The binder, an antibody Fv, covers a patch of arsenate reductase from Actinomycetota made of helices, short strands, acidic loops and the C-terminal tail.

Target sequence: MDYVAVNYRKEPPDEATLRDILGKLEDEPTALVRRDALFKKLELTDADVSTVDQIVETILANKMIMQRPVVVVGDTAIIGRPKERIRELLGG

Starting design: VH: QVQLVQSGAEVKKPGASVKVSCKASGYTFKRRIINWMRQAPGQGLEWMGWISVQFDSPTYADKFQGRVTFTLDTSISTAYMELSRLRSDDTAVYYCARRGGSEKGGVRNQMIWGQGTLVTVSS VL: DVVMTQSPLSLPVTLGQPASISCRSSQSLLIFDGISILHWYLQKPGQSPQLLIYLADDRASGVPDRFSGSGSGTDFTLKISRVEAEDVGVYYCMQYLHNPWTFGQGTKLEIK

Computed backbone of the complex, before any changes:
């Protein structure tokens, strides 16, 4: 899959893409799950989204819970688009 | 501090295989992809591919597809690159590398390289 | 594959004089926000490559301000305002936006 930014307003990434992102993520994998009103509504706790498998299952079942945007370049994935953060994390 | 320490130099004959190890320390091994590169004497660098340590899932550059295999032994935080059916133009220094991060001792915006492993293929 | 073409390939320079290295990519390296996924490395004799400039124009930590990068998209330049003896080595531009990652052929900087 050839992507630089993941925008999933229409469709979430498939399982293979999610796992690719999680294998590249600069932040801890659990950071890909938003801690918002949907998280509370689903009665989730941090323990429920602590492993990669749990995170994938949760996002595939609840597409709006995924953080966005996600920028993937080479071997690195980051959450967010602030210009300074992108430059800081994509250096190297 | 984050380190990648590679196995020592190898001399091989054409048609043989070589397996280079890359032992990681100073970070959670599954957290970062391991890249493999090589550099023939007097030549530039060439990317061979990477392996997702998290999923034990390799990606190979097309040029090496079918001859190279990336594997892992996570119990000892070690990645391996095996190149088969060696020929003289496979003589090179082989490097493993990972991207720097926010780990203690890591340098953001830097690749962290192994020291390199010279593989010489000669009759 | 994205082809990275450096010029010159050999660069003899008198100490204290400026040096300039060009890198051209066969495809655009731009992503959004004006960021180009182009790095410059220096490989000193007997060493692994060291990052000098990331994202076309940002100096890596610890790199002297006599090094600067410029350019965007497909055309990039590394400049050394005043060459010192420690600058000897081979300079590579590298892109990692597209697989396979590709490097320029290298520019060997030598003191005359």
């Amino acid at each position: 899959m050839d992507y630089v930014a993941v925008n999933y307003r229409k469709e979430p990434p498939d399982e293979a893409t999610l796992r690719d992102i999680l294998g590249k993520l600069e932040d801890e994998p659990t950071a890909l799950v938003r801690r918002d009103a949907l998280f509370k509504k689903l009665e989730l706790t941090d323990a429920d989204v602590s492993t990669v498998d749990q995170i994938v299952e949760t996002i595939l079942a609840n597409k709006m819970i995924m953080q966005r945007p996600v920028v993937v370049v080479g071997d690195t994935a980051i959450i967010g688009r602030p210009k300074e953060r992108i430059r800081e994390l994509l250096g190297g | 501090q984050v380190q990648l320490v590679q196995s020592g130099a190898e001399v091989k004959k054409p048609g043989a295989s070589v397996k280079v190890s890359c032992k990681a320390s100073g970070y959670t091994f599954k957290r970062r992809i391991i890249n493999w590169m090589r550099q023939a004497p007097g030549q530039g660098l060439e990317w061979m591919g990477w392996i997702s340590v998290q999923f034990d899932s390799p990606t190979y550059a097309d040029k090496f597809q079918g001859r190279v295999t990336f594997t892992l032994d996570t119990s000892i935080s070690t990645a391996y690159m095996e190149l088969s059916r060696l020929r003289s133009d496979d003589t090179a220094v082989y490097y493993c590398a990972r991207r720097g991060g926010s780990e203690k001792g890591g340098v953001r915006n830097q690749m962290i390289w192994g020291q390199g492993t010279l593989v010489t293929v000669s009759s | 594959d994205v082809v990275m073409t450096q010029s010159p390939l050999s660069l003899p320079v008198t100490l204290g004089q400026p040096a300039s290295i060009s890198c051209r990519s066969s495809q655009s390296l731009l992503i959004f926000d004006g960021i180009s996924i182009l790095h410059w490395y220096l490989q000193k004799p007997g060493q692994s490559p060291q990052l000098l400039i990331y994202l076309a124009d940002d100096r890596a930590s610890g790199v002297p301000d006599r090094f600067s990068g410029s350019g965007s998209g497909t055309d990039f330049t590394l400049k050394i305002s005043r060459v010192e003896a420690e600058d000897v080595g081979v300079y590579y531009c590298m892109q990692y936006l597209h697989n396979p990652w590709t490097f320029g052929q290298g520019t060997k900087l030598e003191i005359k």

Structures and outcomes alike are computed, not measured, with each variant judged by its predicted interface. Numbering runs sequentially along each chain and follows no antibody scheme. Binder residues are marked heavy-chain or light-chain, and the residues they touch are always the target's.

What does the first trial, light-chain Y96→F, do to the starting design? This CDR-L3 tyrosine rests against target V73 and hydrogen-bonds to the backbone of L90.

The variant comes out far behind in the prediction, with no reliable placement on the target. Phenylalanine lacks only the hydroxyl, which suggests that the hydrogen bond is an important anchor.

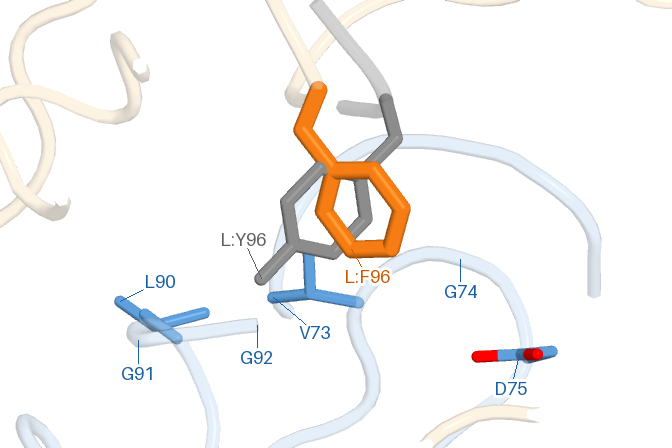
Light-chain Y96→F is shown near target V73 and L90, with the old side chain gray, the new one orange and target residues blue. In every panel, a dashed line is a polar contact in that particular model; the text follows the consensus of the predictions, so the two can differ.

How do heavy-chain I33→Y/R99→T and light-chain I35→E/L97→I fare together? Heavy-chain I33 touches target K24 and D75, while heavy-chain R99 forms a salt bridge with D75 and a hydrogen bond with T76. Light-chain I35 lies against I86 and R87; light-chain L97 has no steady partner.

The prediction puts this set far behind the start and settles on no binding arrangement. Losing the charge partner of target D75 is a plausible cause, though no swap is isolated.

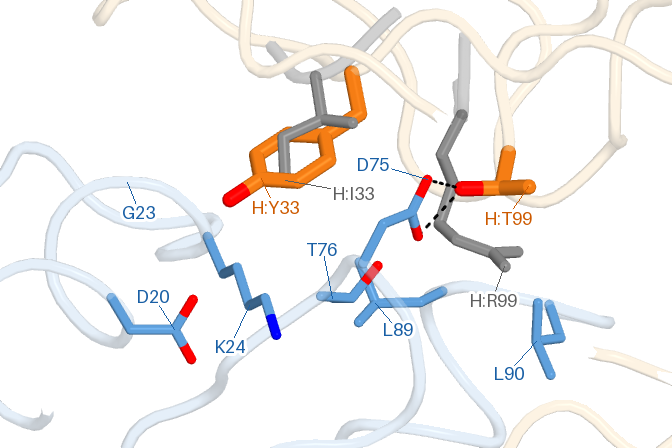
Heavy-chain R99→T/I33→Y is shown with target K24, D75 and T76.

What follows from heavy-chain S52→D, where a CDR-H2 serine just grazes target G23?

It comes out behind the start, and its predicted position is too uncertain to give contacts. A larger, charged side chain may be hard to accommodate so near the target helix.

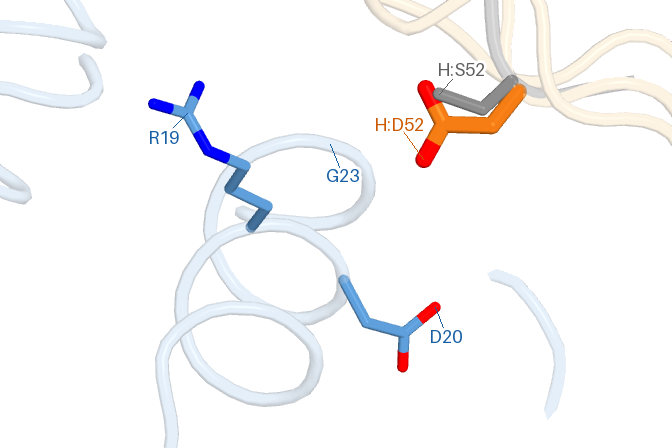
Heavy-chain S52→D is laid onto the earlier design's pose beside target R19, D20 and G23.

In the same loop, heavy-chain Q54 leans on target V52. What does Q54→L do?

Leucine comes out ahead in the prediction, and this becomes the best design so far. It keeps target V52 and adds L22 and G23, so a nonpolar side chain probably suits this patch better than an amide. Elsewhere, heavy-chain R108 gains contact with L89 and light-chain W101 loses G74.

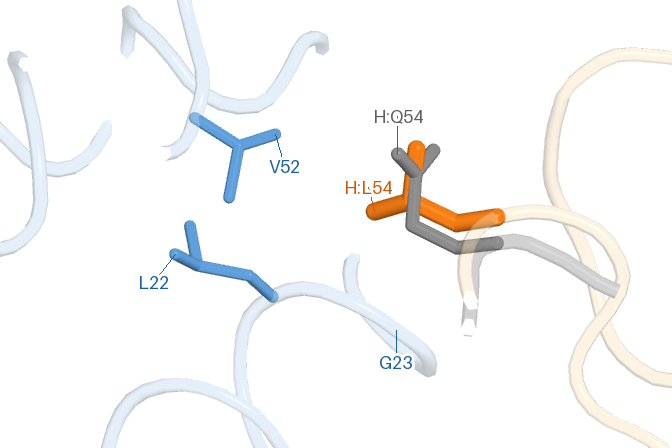
Heavy-chain Q54→L is shown with target L22, G23 and V52.

With that leucine carried forward, what comes of heavy-chain R99→S/G100→D and light-chain I31→P/D58→G? The arginine pairs with target D75 and the light-chain aspartate with R87. The isoleucine brushes V73, and the heavy-chain glycine makes no lasting contact.

This trial falls far behind in the prediction and yields no trustworthy complex. Removing salt bridges could explain that, as could reshaping loops by adding proline and replacing glycine.

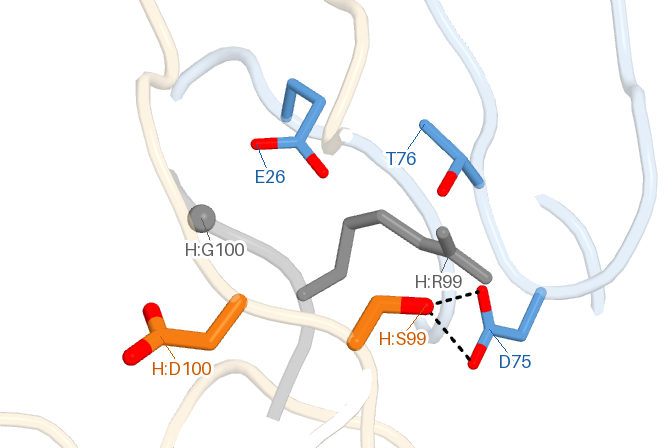
Heavy-chain R99→S/G100→D appears beside target E26, D75 and T76.

What is the effect of heavy-chain N35→G, at an asparagine that hydrogen-bonds to target D75?

Glycine comes out far behind, with no dependable predicted pose. The amide may help hold the target's carboxylate, and glycine may also loosen the base of CDR-H1.

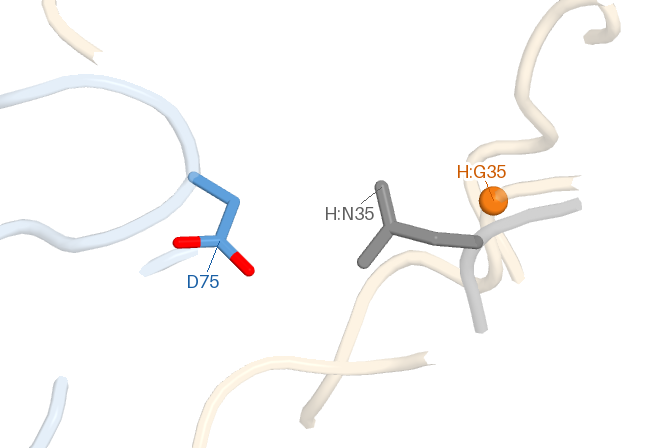
Heavy-chain N35→G is shown with target D75.

Nearby, heavy-chain I33 sits against target K24 and D75. How does I33→A compare?

In the prediction it lands far behind the best design so far, and the binder cannot be placed with confidence. Alanine is probably too short to fill the space that isoleucine occupies beside the target lysine.

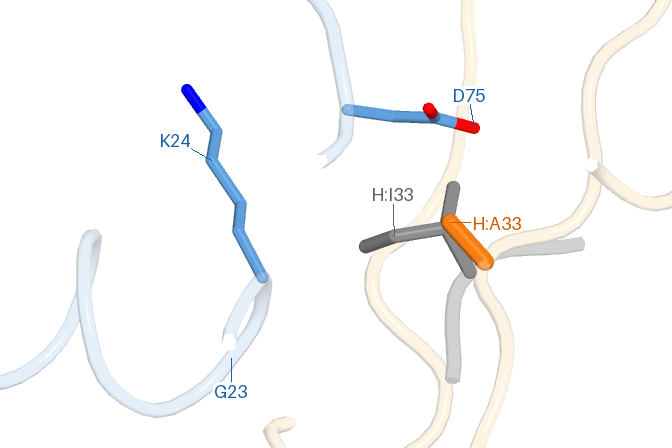
Heavy-chain I33→A is shown with target G23, K24 and D75.

What happens with heavy-chain N109→G, where a CDR-H3 asparagine presses on target L90 and G91?

This swap comes out far ahead in the prediction and is carried forward. Glycine only skims target E88, L89, L90 and G91, so added packing does not explain the gain. Removing the side chain may relieve crowding against the tail, or let the loop bend more comfortably.

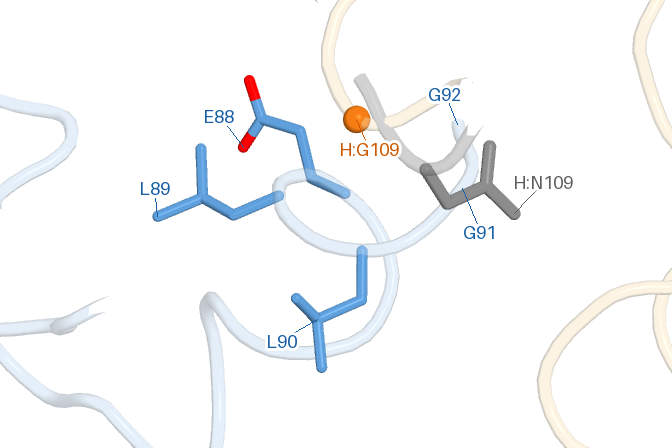
Heavy-chain N109→G is shown along target E88 to G92.

What about heavy-chain R108→P, next door? The arginine forms salt bridges with target E26 and E88 and touches L89, while lying near the like-charged R85.

The prediction places proline behind the best design so far. It touches only target E88, and heavy-chain R32 loses its packing against E26. The salt bridges seem to outweigh any repulsion from R85, although proline's rigidity could also contribute.

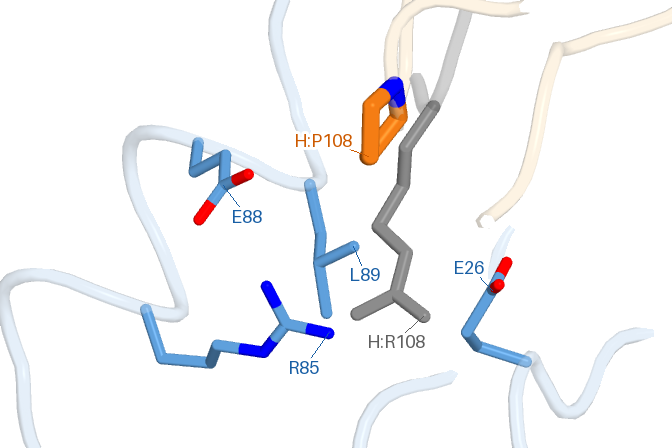
Heavy-chain R108→P is shown with target E26, R85, E88 and L89.

Heavy-chain I34 makes no steady contact with the target. Where does I34→V rank?

It comes out about level in the prediction and is not kept. Valine has no regular partner either, and light-chain D33 loses contact with target K83. A small trim away from the contact surface appears to be tolerated.

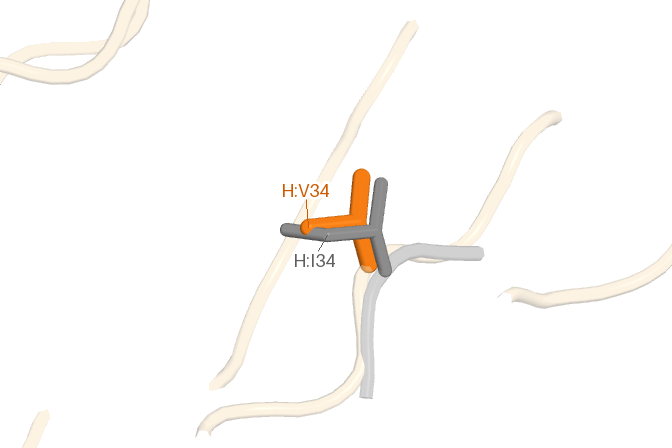
Heavy-chain I34→V is shown, with no target residue near enough to draw.

How does the design respond to heavy-chain F55→W/T59→D/S102→K with light-chain Y96→Q? The phenylalanine covers target R19, L22, G23 and V52, and the tyrosine meets V73. The serine grazes E26, and the threonine has no stable contact.

The combination comes out far behind in the prediction, without a credible pose. Replacing the tyrosine is a suspect, given the first trial, but the bulkier tryptophan or the new charges could also matter.

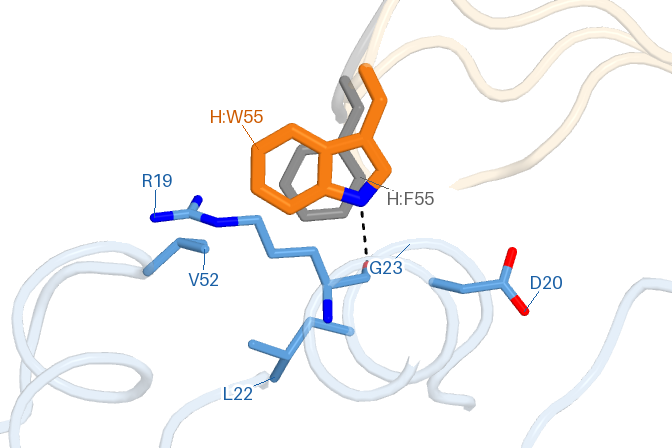
Heavy-chain F55→W is shown with target R19, L22, G23 and V52.

What results from heavy-chain S52→F/L54→I/K104→D/G109→N? The leucine contacts target L22, G23 and V52. The serine lightly touches G23, the glycine skims E88 to G91, and the lysine has no consistent partner.

Here the prediction leaves the variant far behind, its placement unresolved. Restoring asparagine undoes a large earlier gain and probably contributes, and phenylalanine may crowd the target helix, but the effects cannot be separated.

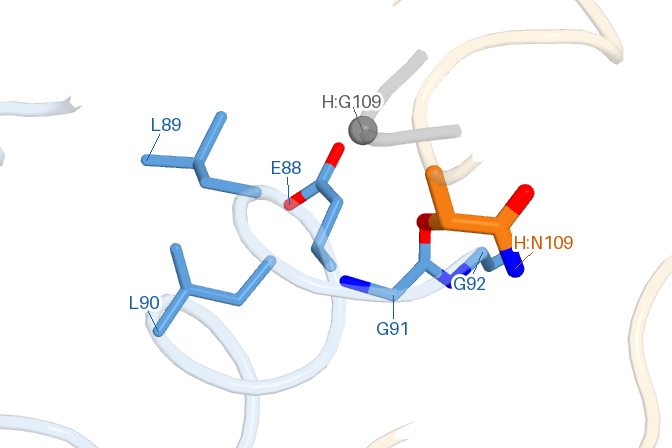
Heavy-chain G109→N is shown along target E88 to G92.

Where do heavy-chain K30→S/R32→G/K104→D and light-chain D57→S leave the design? The arginine holds target E26 through packing, a salt bridge and a hydrogen bond to its backbone. The light-chain aspartate pairs with R87, and neither lysine steadily touches the target.

The set comes out ahead in the prediction and becomes the best design so far. The new glycine brushes target G23, and the other new residues make no lasting contact. Heavy-chain G109 gains a backbone-to-backbone hydrogen bond with G91, while light-chain D33 and L55 lose K83 and L90, respectively. The contacts do not readily explain a gain despite lost salt bridges. The binder may sit better against the tail, but no single swap can take the credit.

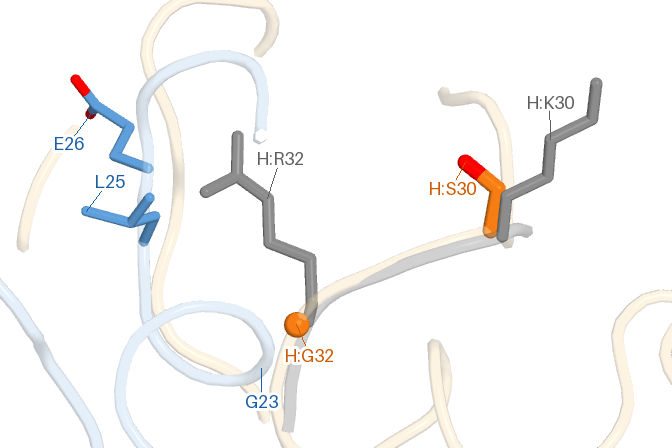
Heavy-chain R32→G/K30→S is shown with target G23, L25 and E26.

On that background, what does light-chain F32→N do? This CDR-L1 ring lies against target V71, K83 and I86.

Asparagine comes out behind in the prediction and only just reaches target Y3. Light-chain D33 gains packing and a backbone hydrogen bond with K83, and light-chain I35 meets R87, while light-chain Y54 loses packing on G92. A small amide probably cannot replace the ring's cover of this nonpolar patch.

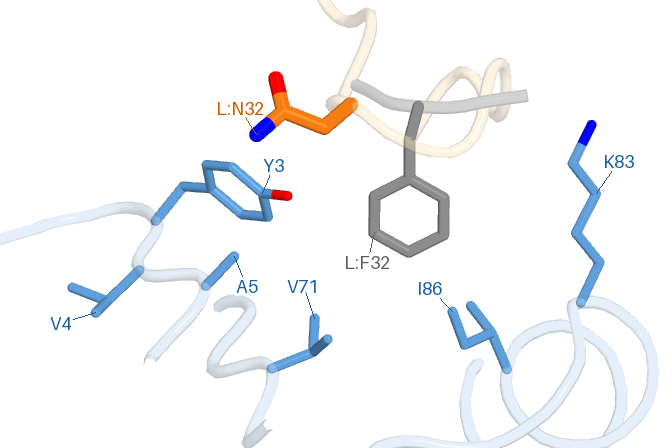
Light-chain F32→N is shown with target Y3, V71, K83 and I86.

And light-chain F32→E, replacing the same ring over target V71, K83 and I86?

The prediction again ranks the variant behind, so phenylalanine stays. Glutamate finds no steady partner, although light-chain I35 and L55 pick up R87 and L90, respectively. Both polar replacements point to a preference for hydrophobic contact here, despite the nearby target lysine.

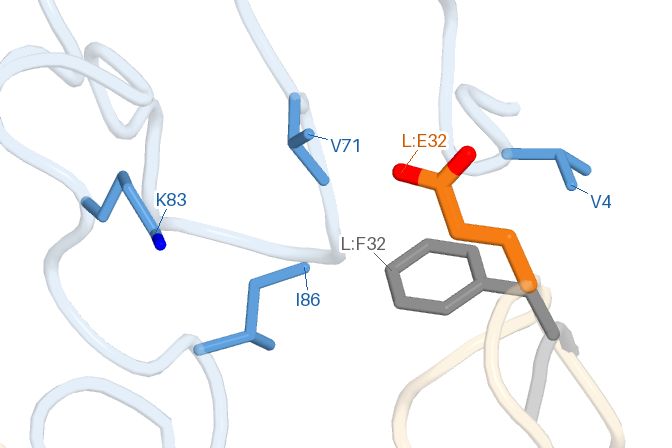
Light-chain F32→E is shown with target V71, K83 and I86.

What changes with heavy-chain G101→S, at a CDR-H3 glycine in glancing contact with target E26?

The two designs come out roughly even in the prediction, and glycine is retained. Serine rests against target E26 and light-chain L55 regains L90, but these contacts apparently add little.

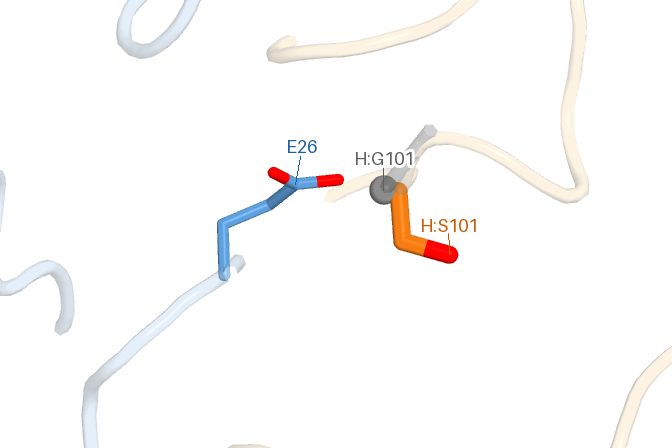
Heavy-chain G101→S is shown beside target E26.

How do heavy-chain N35→K/G109→F and light-chain Y54→W/L55→Y work out? The asparagine now only brushes target D75, and the glycine shares a backbone hydrogen bond with G91. The tyrosine lies on G91 and G92, hydrogen-bonding to the latter's backbone, and the leucine touches R87.

This variant comes out far behind in the prediction, and the binder shifts. Lysine forms a salt bridge with target D75, and phenylalanine contacts T76, I78, E88 and L89. Tryptophan keeps only G91, while the new tyrosine lies along L89 to G91 and hydrogen-bonds to the backbone of L89. Heavy-chain I33 loses K24, and heavy-chain R31 loses its hydrogen bond to L25. Added bulk near the tail may displace the binder, though no swap is isolated. New contacts alone do not make a better design.

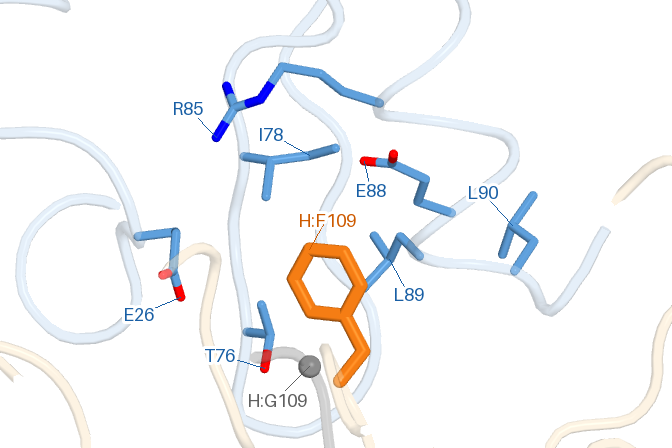
Heavy-chain G109→F is shown with target T76, I78, E88 and L89.

The best design overall carries heavy-chain K30→S/R32→G/Q54→L/K104→D/N109→G and light-chain D57→S. It comes out far ahead of the start, with a confidently predicted interface.

Final design: VH: QVQLVQSGAEVKKPGASVKVSCKASGYTFSRGIINWMRQAPGQGLEWMGWISVLFDSPTYADKFQGRVTFTLDTSISTAYMELSRLRSDDTAVYYCARRGGSEDGGVRGQMIWGQGTLVTVSS VL: DVVMTQSPLSLPVTLGQPASISCRSSQSLLIFDGISILHWYLQKPGQSPQLLIYLASDRASGVPDRFSGSGSGTDFTLKISRVEAEDVGVYYCMQYLHNPWTFGQGTKLEIK

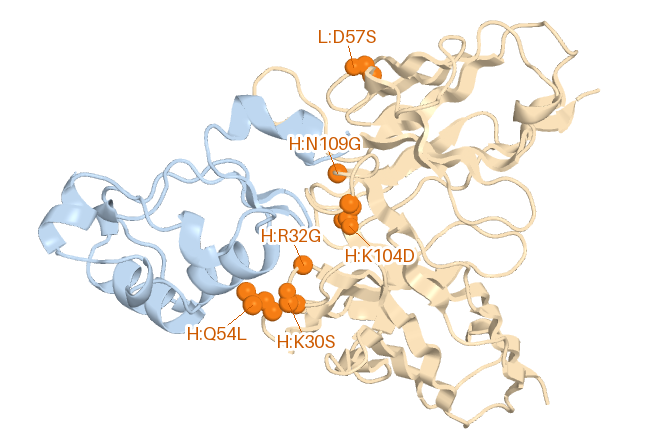
The final complex is shown with the target pale blue, the binder pale orange and side chains that differ from the start as orange spheres.

The predictions favor a binder that surrounds target D75, with arginine at heavy-chain 99, asparagine at heavy-chain 35 and substantial nonpolar side chains at heavy-chain I33 and W50 and light-chain W101. Heavy-chain R31 supplies positive charge to target E28, as heavy-chain R108 does to E26 and E88, while light-chain D58 pairs with R87. Hydrophobic groups suit the flanks: heavy-chain L54 and F55 over target L22 and V52, and light-chain F32 over V71 and I86. Support is firmest at the positions swapped alone.

Along the target's tail, the predictions favor hydrogen bonds to the backbone, notably from light-chain Y96, and glycine at heavy-chain 109. They argue against removing that tyrosine's hydroxyl, paring down heavy-chain I33 or N35, placing aspartate at heavy-chain 52 or proline at heavy-chain 108, making light-chain 32 polar and, less certainly, crowding the tail with large rings.